User: How does a minibinder hold onto a surface where oily side chains sit among acids and bases? The target is a bacterial YgiT-type zinc finger domain-containing protein.

Target sequence: MKCDFCDNERVNIRKVSRTYGQGKDLLVIENIPVINCPECGEIYLTAETLHEIERIKSNRKTLAVTRFVEVANFGEENPPLAV

Starting binder: PSFEEFVNTRLFLAIIDKAERAQGPVSPERREKIAEIWYEFVVRTFGDREPSAEDADDFYRDVVAA

Model: It has to cover the oily groups while accommodating the charges. The binder's third helix runs past target Phe5, Ala47 and His51, and its fourth faces target Arg18, Tyr20, Leu45 and Leu50. All structures and outcomes here are computed predictions, plausible but untested by experiment.

User: Binder Ile34 rests on target Phe5, and binder Val63 grazes target Phe5, Ile43, Tyr44, Leu45 and Leu50. Does Ile34→Leu with Val63→Phe strengthen the hold?

Model: No, predicted binding gets far weaker. The candidate has no reliable placement on the target, so there are no new contacts to interpret, and this pair alone cannot show which swap is responsible.

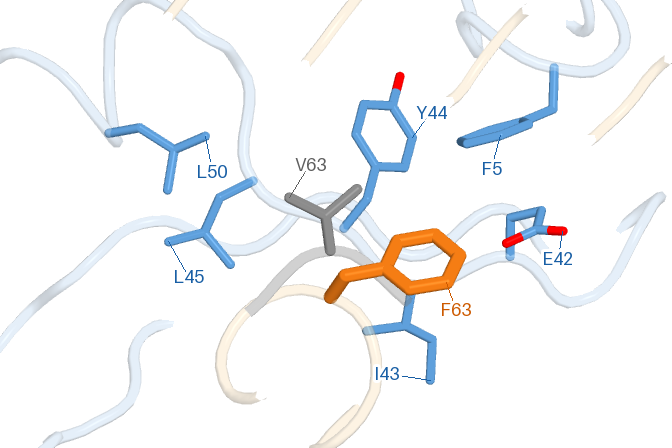
Val63→Phe, with the old side chain gray and the new one orange, beside target Phe5, Glu42, Ile43, Tyr44, Leu45 and Leu50 in blue. Each close-up shows one of several predicted models, with close polar atoms joined by dashes; the description keeps to bonds found in a majority of the models.

User: Would the starting binder bind better or worse after Val63→Phe alone, at that same lightly touching position?

Model: Far worse, the prediction says, again without a dependable pose. This swap is enough to do the damage. Valine's light contacts probably leave too little room for an aromatic ring.

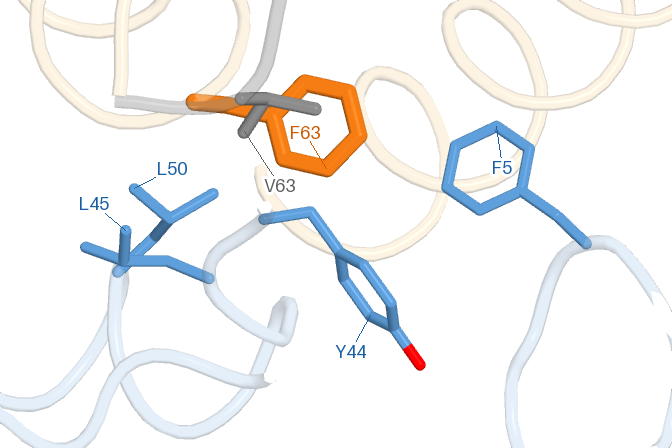
Val63→Phe beside target Phe5, Tyr44, Leu45 and Leu50.

User: Binder Asp62 forms a salt bridge with target Arg18 and hydrogen bonds with target Tyr20 and the Leu45 backbone, while touching Leu45 and Leu50. True or false: Asp62→His would cost some binding.

Model: False; predicted binding is retained, though the swap is not carried forward. Histidine keeps both hydrogen bonds and both leucine contacts, and leans on target Tyr20. The salt bridge goes, as do binder Arg61's contacts, so a negative charge here seems dispensable.

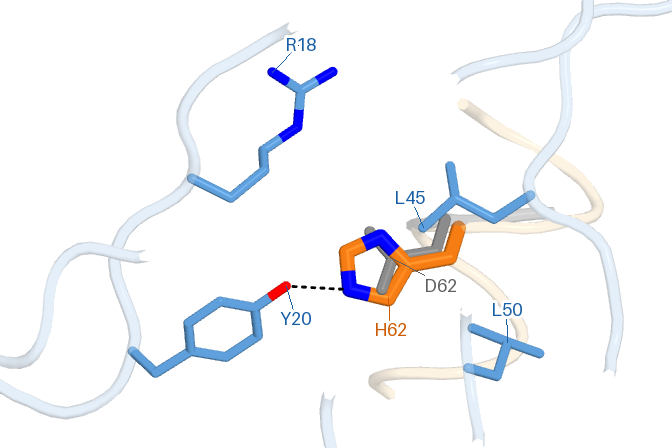
Asp62→His beside target Arg18, Tyr20, Leu45 and Leu50.

User: Ala66, at the binder's tail, touches target Ile43. Would the Ala66→Asn candidate bind better or worse than the starting design?

Model: Better, by prediction, and it becomes the best design so far. Asparagine still touches target Ile43 and adds hydrogen bonds to its backbone and to target Arg18. An amide can both donate and accept hydrogen bonds, which probably fastens the tail. Elsewhere, binder Phe46, Asp55 and Asp62 gain contacts with target Glu54, Lys57 and Tyr20, respectively.

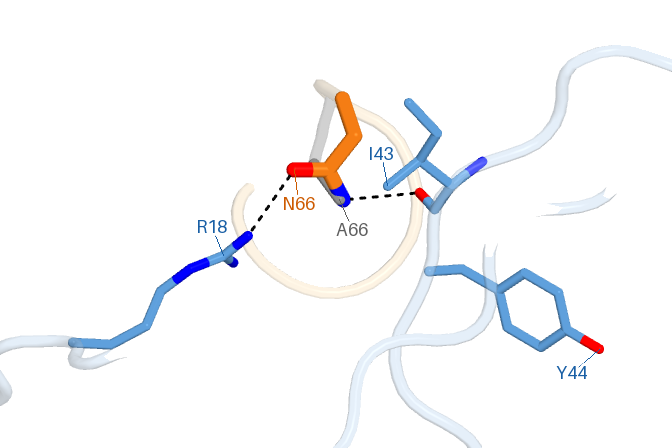
Ala66→Asn beside target Arg18, Ile43 and Tyr44.

User: Arg30, in the binder's third helix, lies against target Phe5 and pairs with target Glu42. Does Arg30→Leu strengthen the hold?

Model: No, binding is expected to get much weaker. Leucine still meets target Phe5, but the salt bridge is gone and binder Ile34 slips off that ring. Arginine likely suits this spot by offering both a greasy stem and a charged tip.

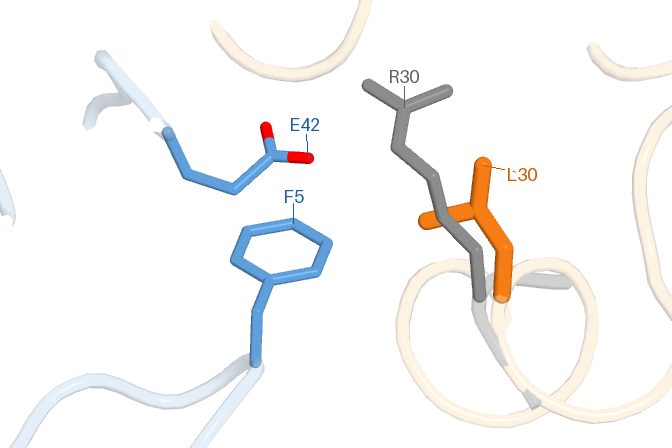
Arg30→Leu beside target Phe5 and Glu42.

User: Binder Asp62 sits among target Arg18, Tyr20, Leu45 and Leu50. Would binding be better or worse after Asp62→Tyr?

Model: Much worse, as modelled, and no trustworthy arrangement of the complex emerges. Histidine's smaller ring is tolerated, so tyrosine may simply be too long for the space.

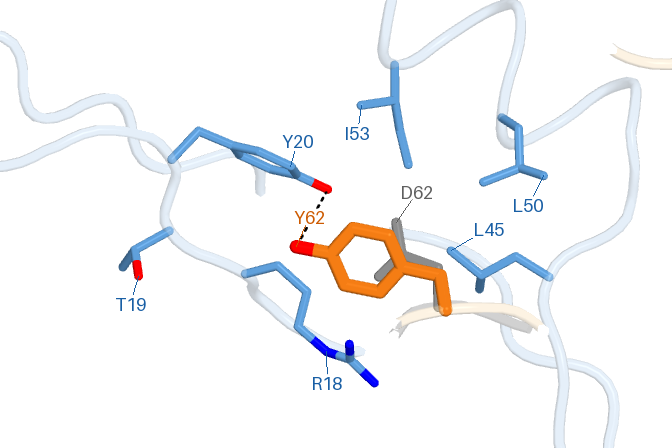
Asp62→Tyr beside target Arg18, Thr19, Tyr20, Leu45, Leu50 and Ile53.

User: Glu29, in the binder's third helix, has no lasting contact with the target. True or false: Glu29→Tyr would cost some binding.

Model: False; computed binding holds about level. Tyrosine lies on target Phe5 and hydrogen bonds to its backbone, while binder Asp55 loses its salt bridge to target Lys57. New contacts need not bring a net gain, and Glu29 stays.

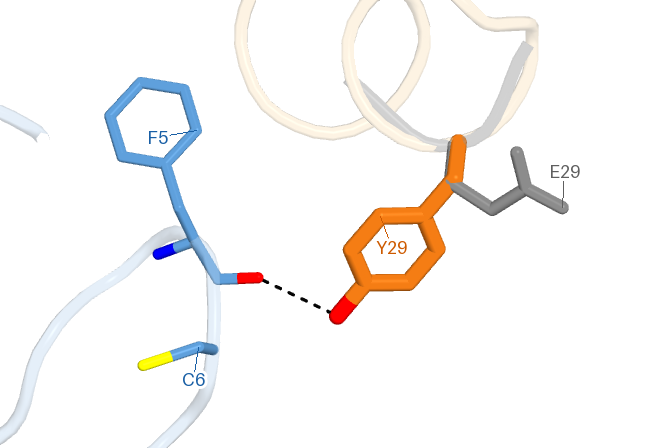
Glu29→Tyr beside target Phe5 and Cys6.

User: Binder Phe46, further along that helix, leans on target Glu54. Would the Phe46→His candidate bind better or worse than the best design so far?

Model: Far worse, according to the prediction. Histidine loses touch with the target, and binder Phe41 and Thr45 lose their links to target Ala47 and His51, respectively. A new salt bridge from binder Arg49 to target Glu54 does not compensate. The more hydrophobic phenylalanine may help position its neighbours.

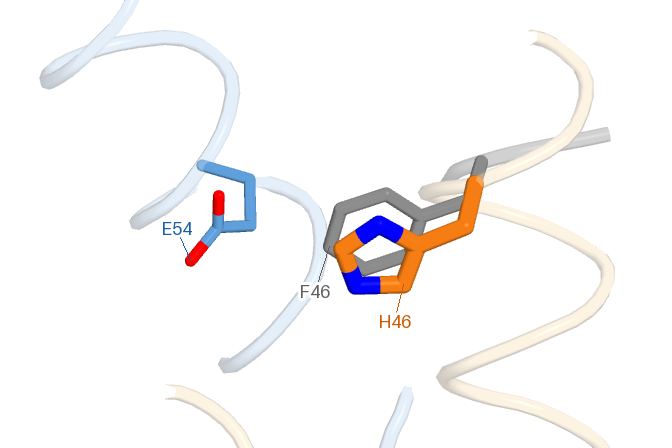
Phe46→His beside target Glu54.

User: Back at binder Asp62, with its bonds to target Arg18 and Tyr20 and its two leucine contacts, does Asp62→Thr strengthen the hold?

Model: No, predicted binding falls steeply. Threonine keeps only the backbone hydrogen bond and packing with target Leu45. Aspartate and histidine both reach target Tyr20 and Leu50, which this short, branched side chain apparently cannot do.

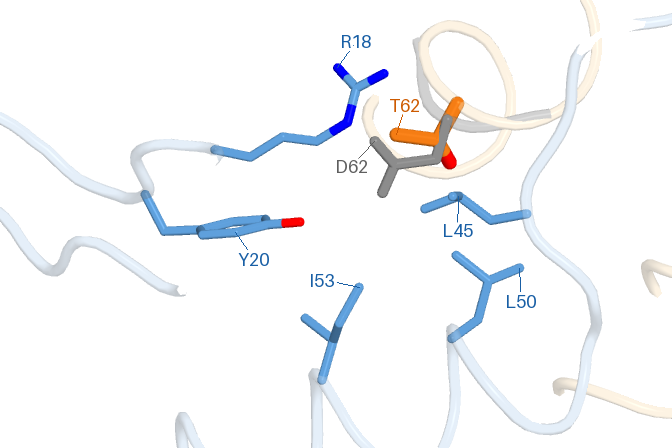
Asp62→Thr beside target Arg18, Tyr20, Leu45, Leu50 and Ile53.

User: In the fourth helix, binder Asp58 touches target Tyr20 and pairs with target Lys57. Binder Arg61 makes backbone hydrogen bonds with target Arg18 and Thr19, close to the former's positive charge. Would binding be better or worse after Asp58→Leu with Arg61→Lys?

Model: Neither; it is predicted to be similar, and the pair is not kept. Leucine just brushes target Lys57, lysine finds no stable partner, and binder Asp62 loses its hydrogen bond to target Tyr20. These polar links may be worth little, or reduced charge repulsion may offset their loss.

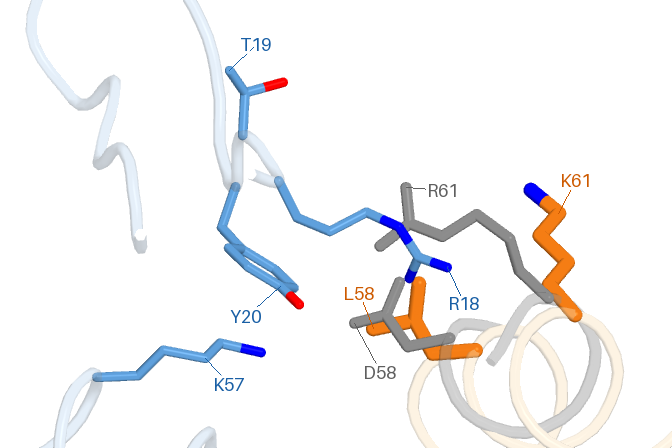
Asp58→Leu and Arg61→Lys beside target Arg18, Thr19, Tyr20 and Lys57.

User: Binder Asp55, also in the fourth helix, pairs with target Lys57 and lies near target Glu54. True or false: Asp55→Val would cost some binding.

Model: False; it gains predicted binding, and Val55 joins Asn66 in the best design so far. Valine only skims target Glu54 and Lys57. Removing an acid from beside another acid is probably worth more than the lost salt bridge.

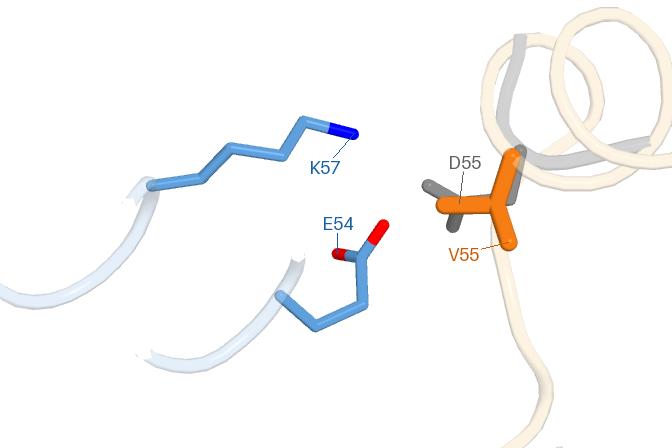
Asp55→Val beside target Glu54 and Lys57.

User: Binder Phe6, in the first helix, and Ala35, in the third, make no regular contact with the target. Would a candidate with Phe6→Ala and Ala35→Gly bind better or worse than the best design so far?

Model: Better, as computed, and both swaps are carried forward. Neither new residue engages the target, so the contacts do not explain the gain, and neither swap can be credited separately.

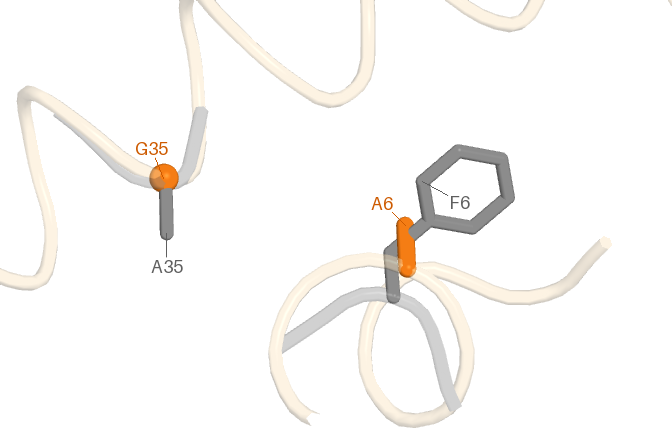
Phe6→Ala and Ala35→Gly, with no target residue near enough to draw.

User: Lys18, in the binder's second helix, also sits clear of the target. Does Lys18→Arg strengthen the hold?

Model: No, modelled binding stays roughly where it was, and the lysine remains. Arginine preserves the charge and likewise finds no target partner, which probably explains why little changes, although binder Asp58 now lies near the like-charged target Glu54.

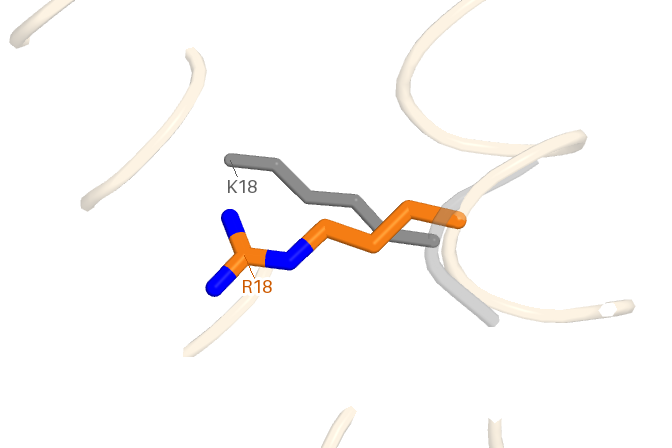
Binder Lys18→Arg, with no target residue near enough to draw.

User: Binder Arg61 bonds to the backbone of target Thr19 near target Arg18, and binder Val63 now rests on target Leu50. Would binding be better or worse after Arg61→Phe with Val63→Tyr?

Model: Far worse, in the prediction. Phenylalanine scarcely reaches target Arg18. Tyrosine hydrogen bonds to target Asp4 and presses on target Phe5, Tyr44 and Leu45, but binder Ile34 and Ile37 both lose hold of Phe5, and Ile37 of Asp4. The ring may wedge the third helix away, which would fit the Val63→Phe result, though the swap at binder position 61 could contribute.

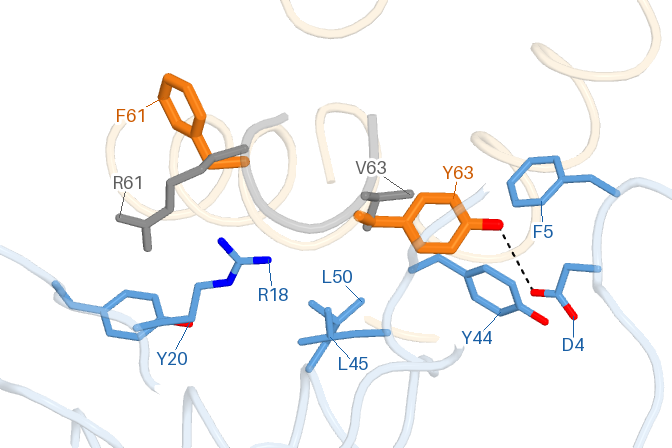
Arg61→Phe and Val63→Tyr beside target Asp4, Phe5, Arg18, Tyr20, Tyr44, Leu45 and Leu50.

User: Binder Lys33, in the third helix, lies along target Phe5. True or false: Lys33→Glu would cost some binding.

Model: True, predicted binding drops. Glutamate still touches target Phe5, so the contacts offer no direct explanation. A negative charge may be unwelcome near target Asp4.

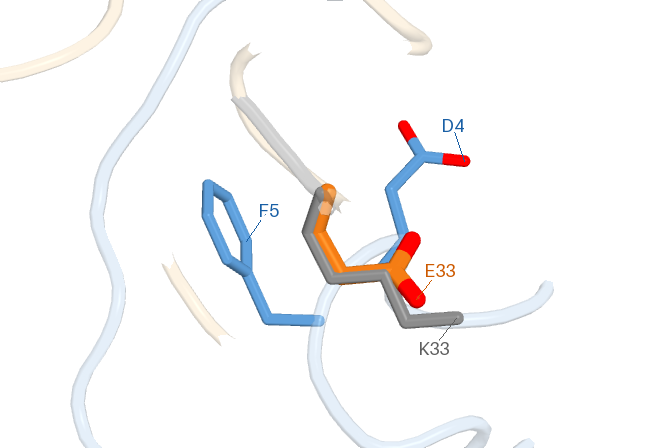
Lys33→Glu beside target Asp4 and Phe5.

User: On the same helix, binder Ile37 nestles against target Asp4, Phe5, Tyr44 and Ala47, and binder Arg44 against target His51. Would a candidate with Ile37→Leu and Arg44→Ile bind better or worse than the best design so far?

Model: It is predicted to be far worse, with no convincing docked position. Leucine's different branching may spoil a close fit, or isoleucine may lack arginine's reach, but the two effects cannot be separated.

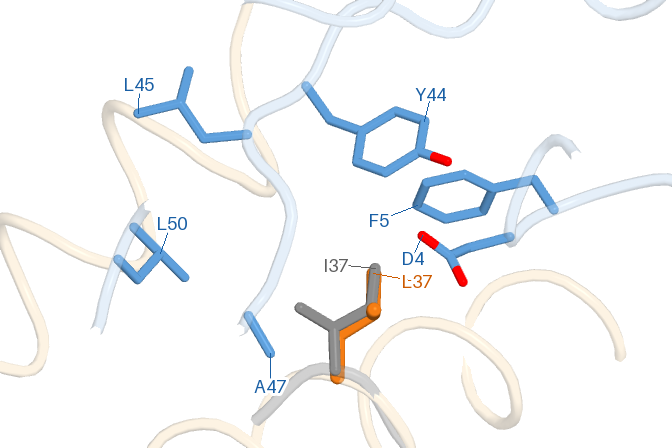
Ile37→Leu, laid onto the earlier design's pose, beside target Asp4, Phe5, Tyr44, Leu45, Ala47 and Leu50.

User: Which design comes out best overall?

Model: The one carrying Phe6→Ala, Ala35→Gly, Asp55→Val and Ala66→Asn. It is predicted to bind far better than the start, with a confidently modelled interface.

Its sequence: PSFEEAVNTRLFLAIIDKAERAQGPVSPERREKIGEIWYEFVVRTFGDREPSAEVADDFYRDVVAN

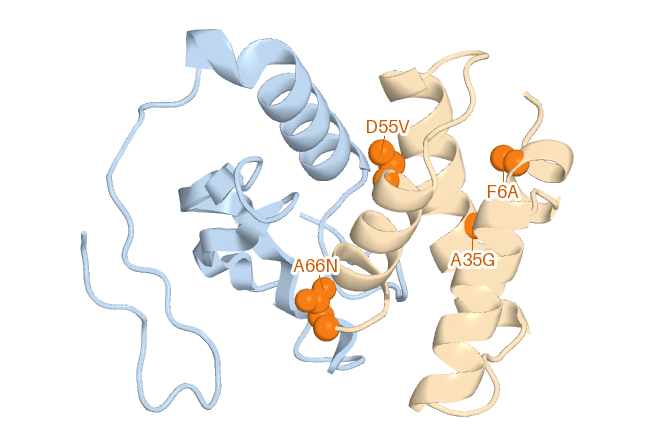
The whole final complex, with the target pale blue, the binder pale orange and the side chains that differ from the start as orange spheres.

User: So what does this target want from a binder?

Model: The predictions favor a third helix that surrounds target Phe5 with binder Arg30, Lys33, Ile34 and Ile37, the arginine also pairing with target Glu42. Further along, binder Phe41, Arg44, Thr45 and Phe46 cover the target helix from Ala47 to Glu54. On the binder's fourth helix and tail, they favor uncharged valine at 55, aspartate or histidine at 62, compact valine at 63 and a hydrogen-bonding asparagine at 66.

They argue against aromatic bulk at binder position 63, tyrosine or threonine at 62, histidine at 46, an acid at 33 or 55, and trading the charged arginine at 30 for a purely oily side chain.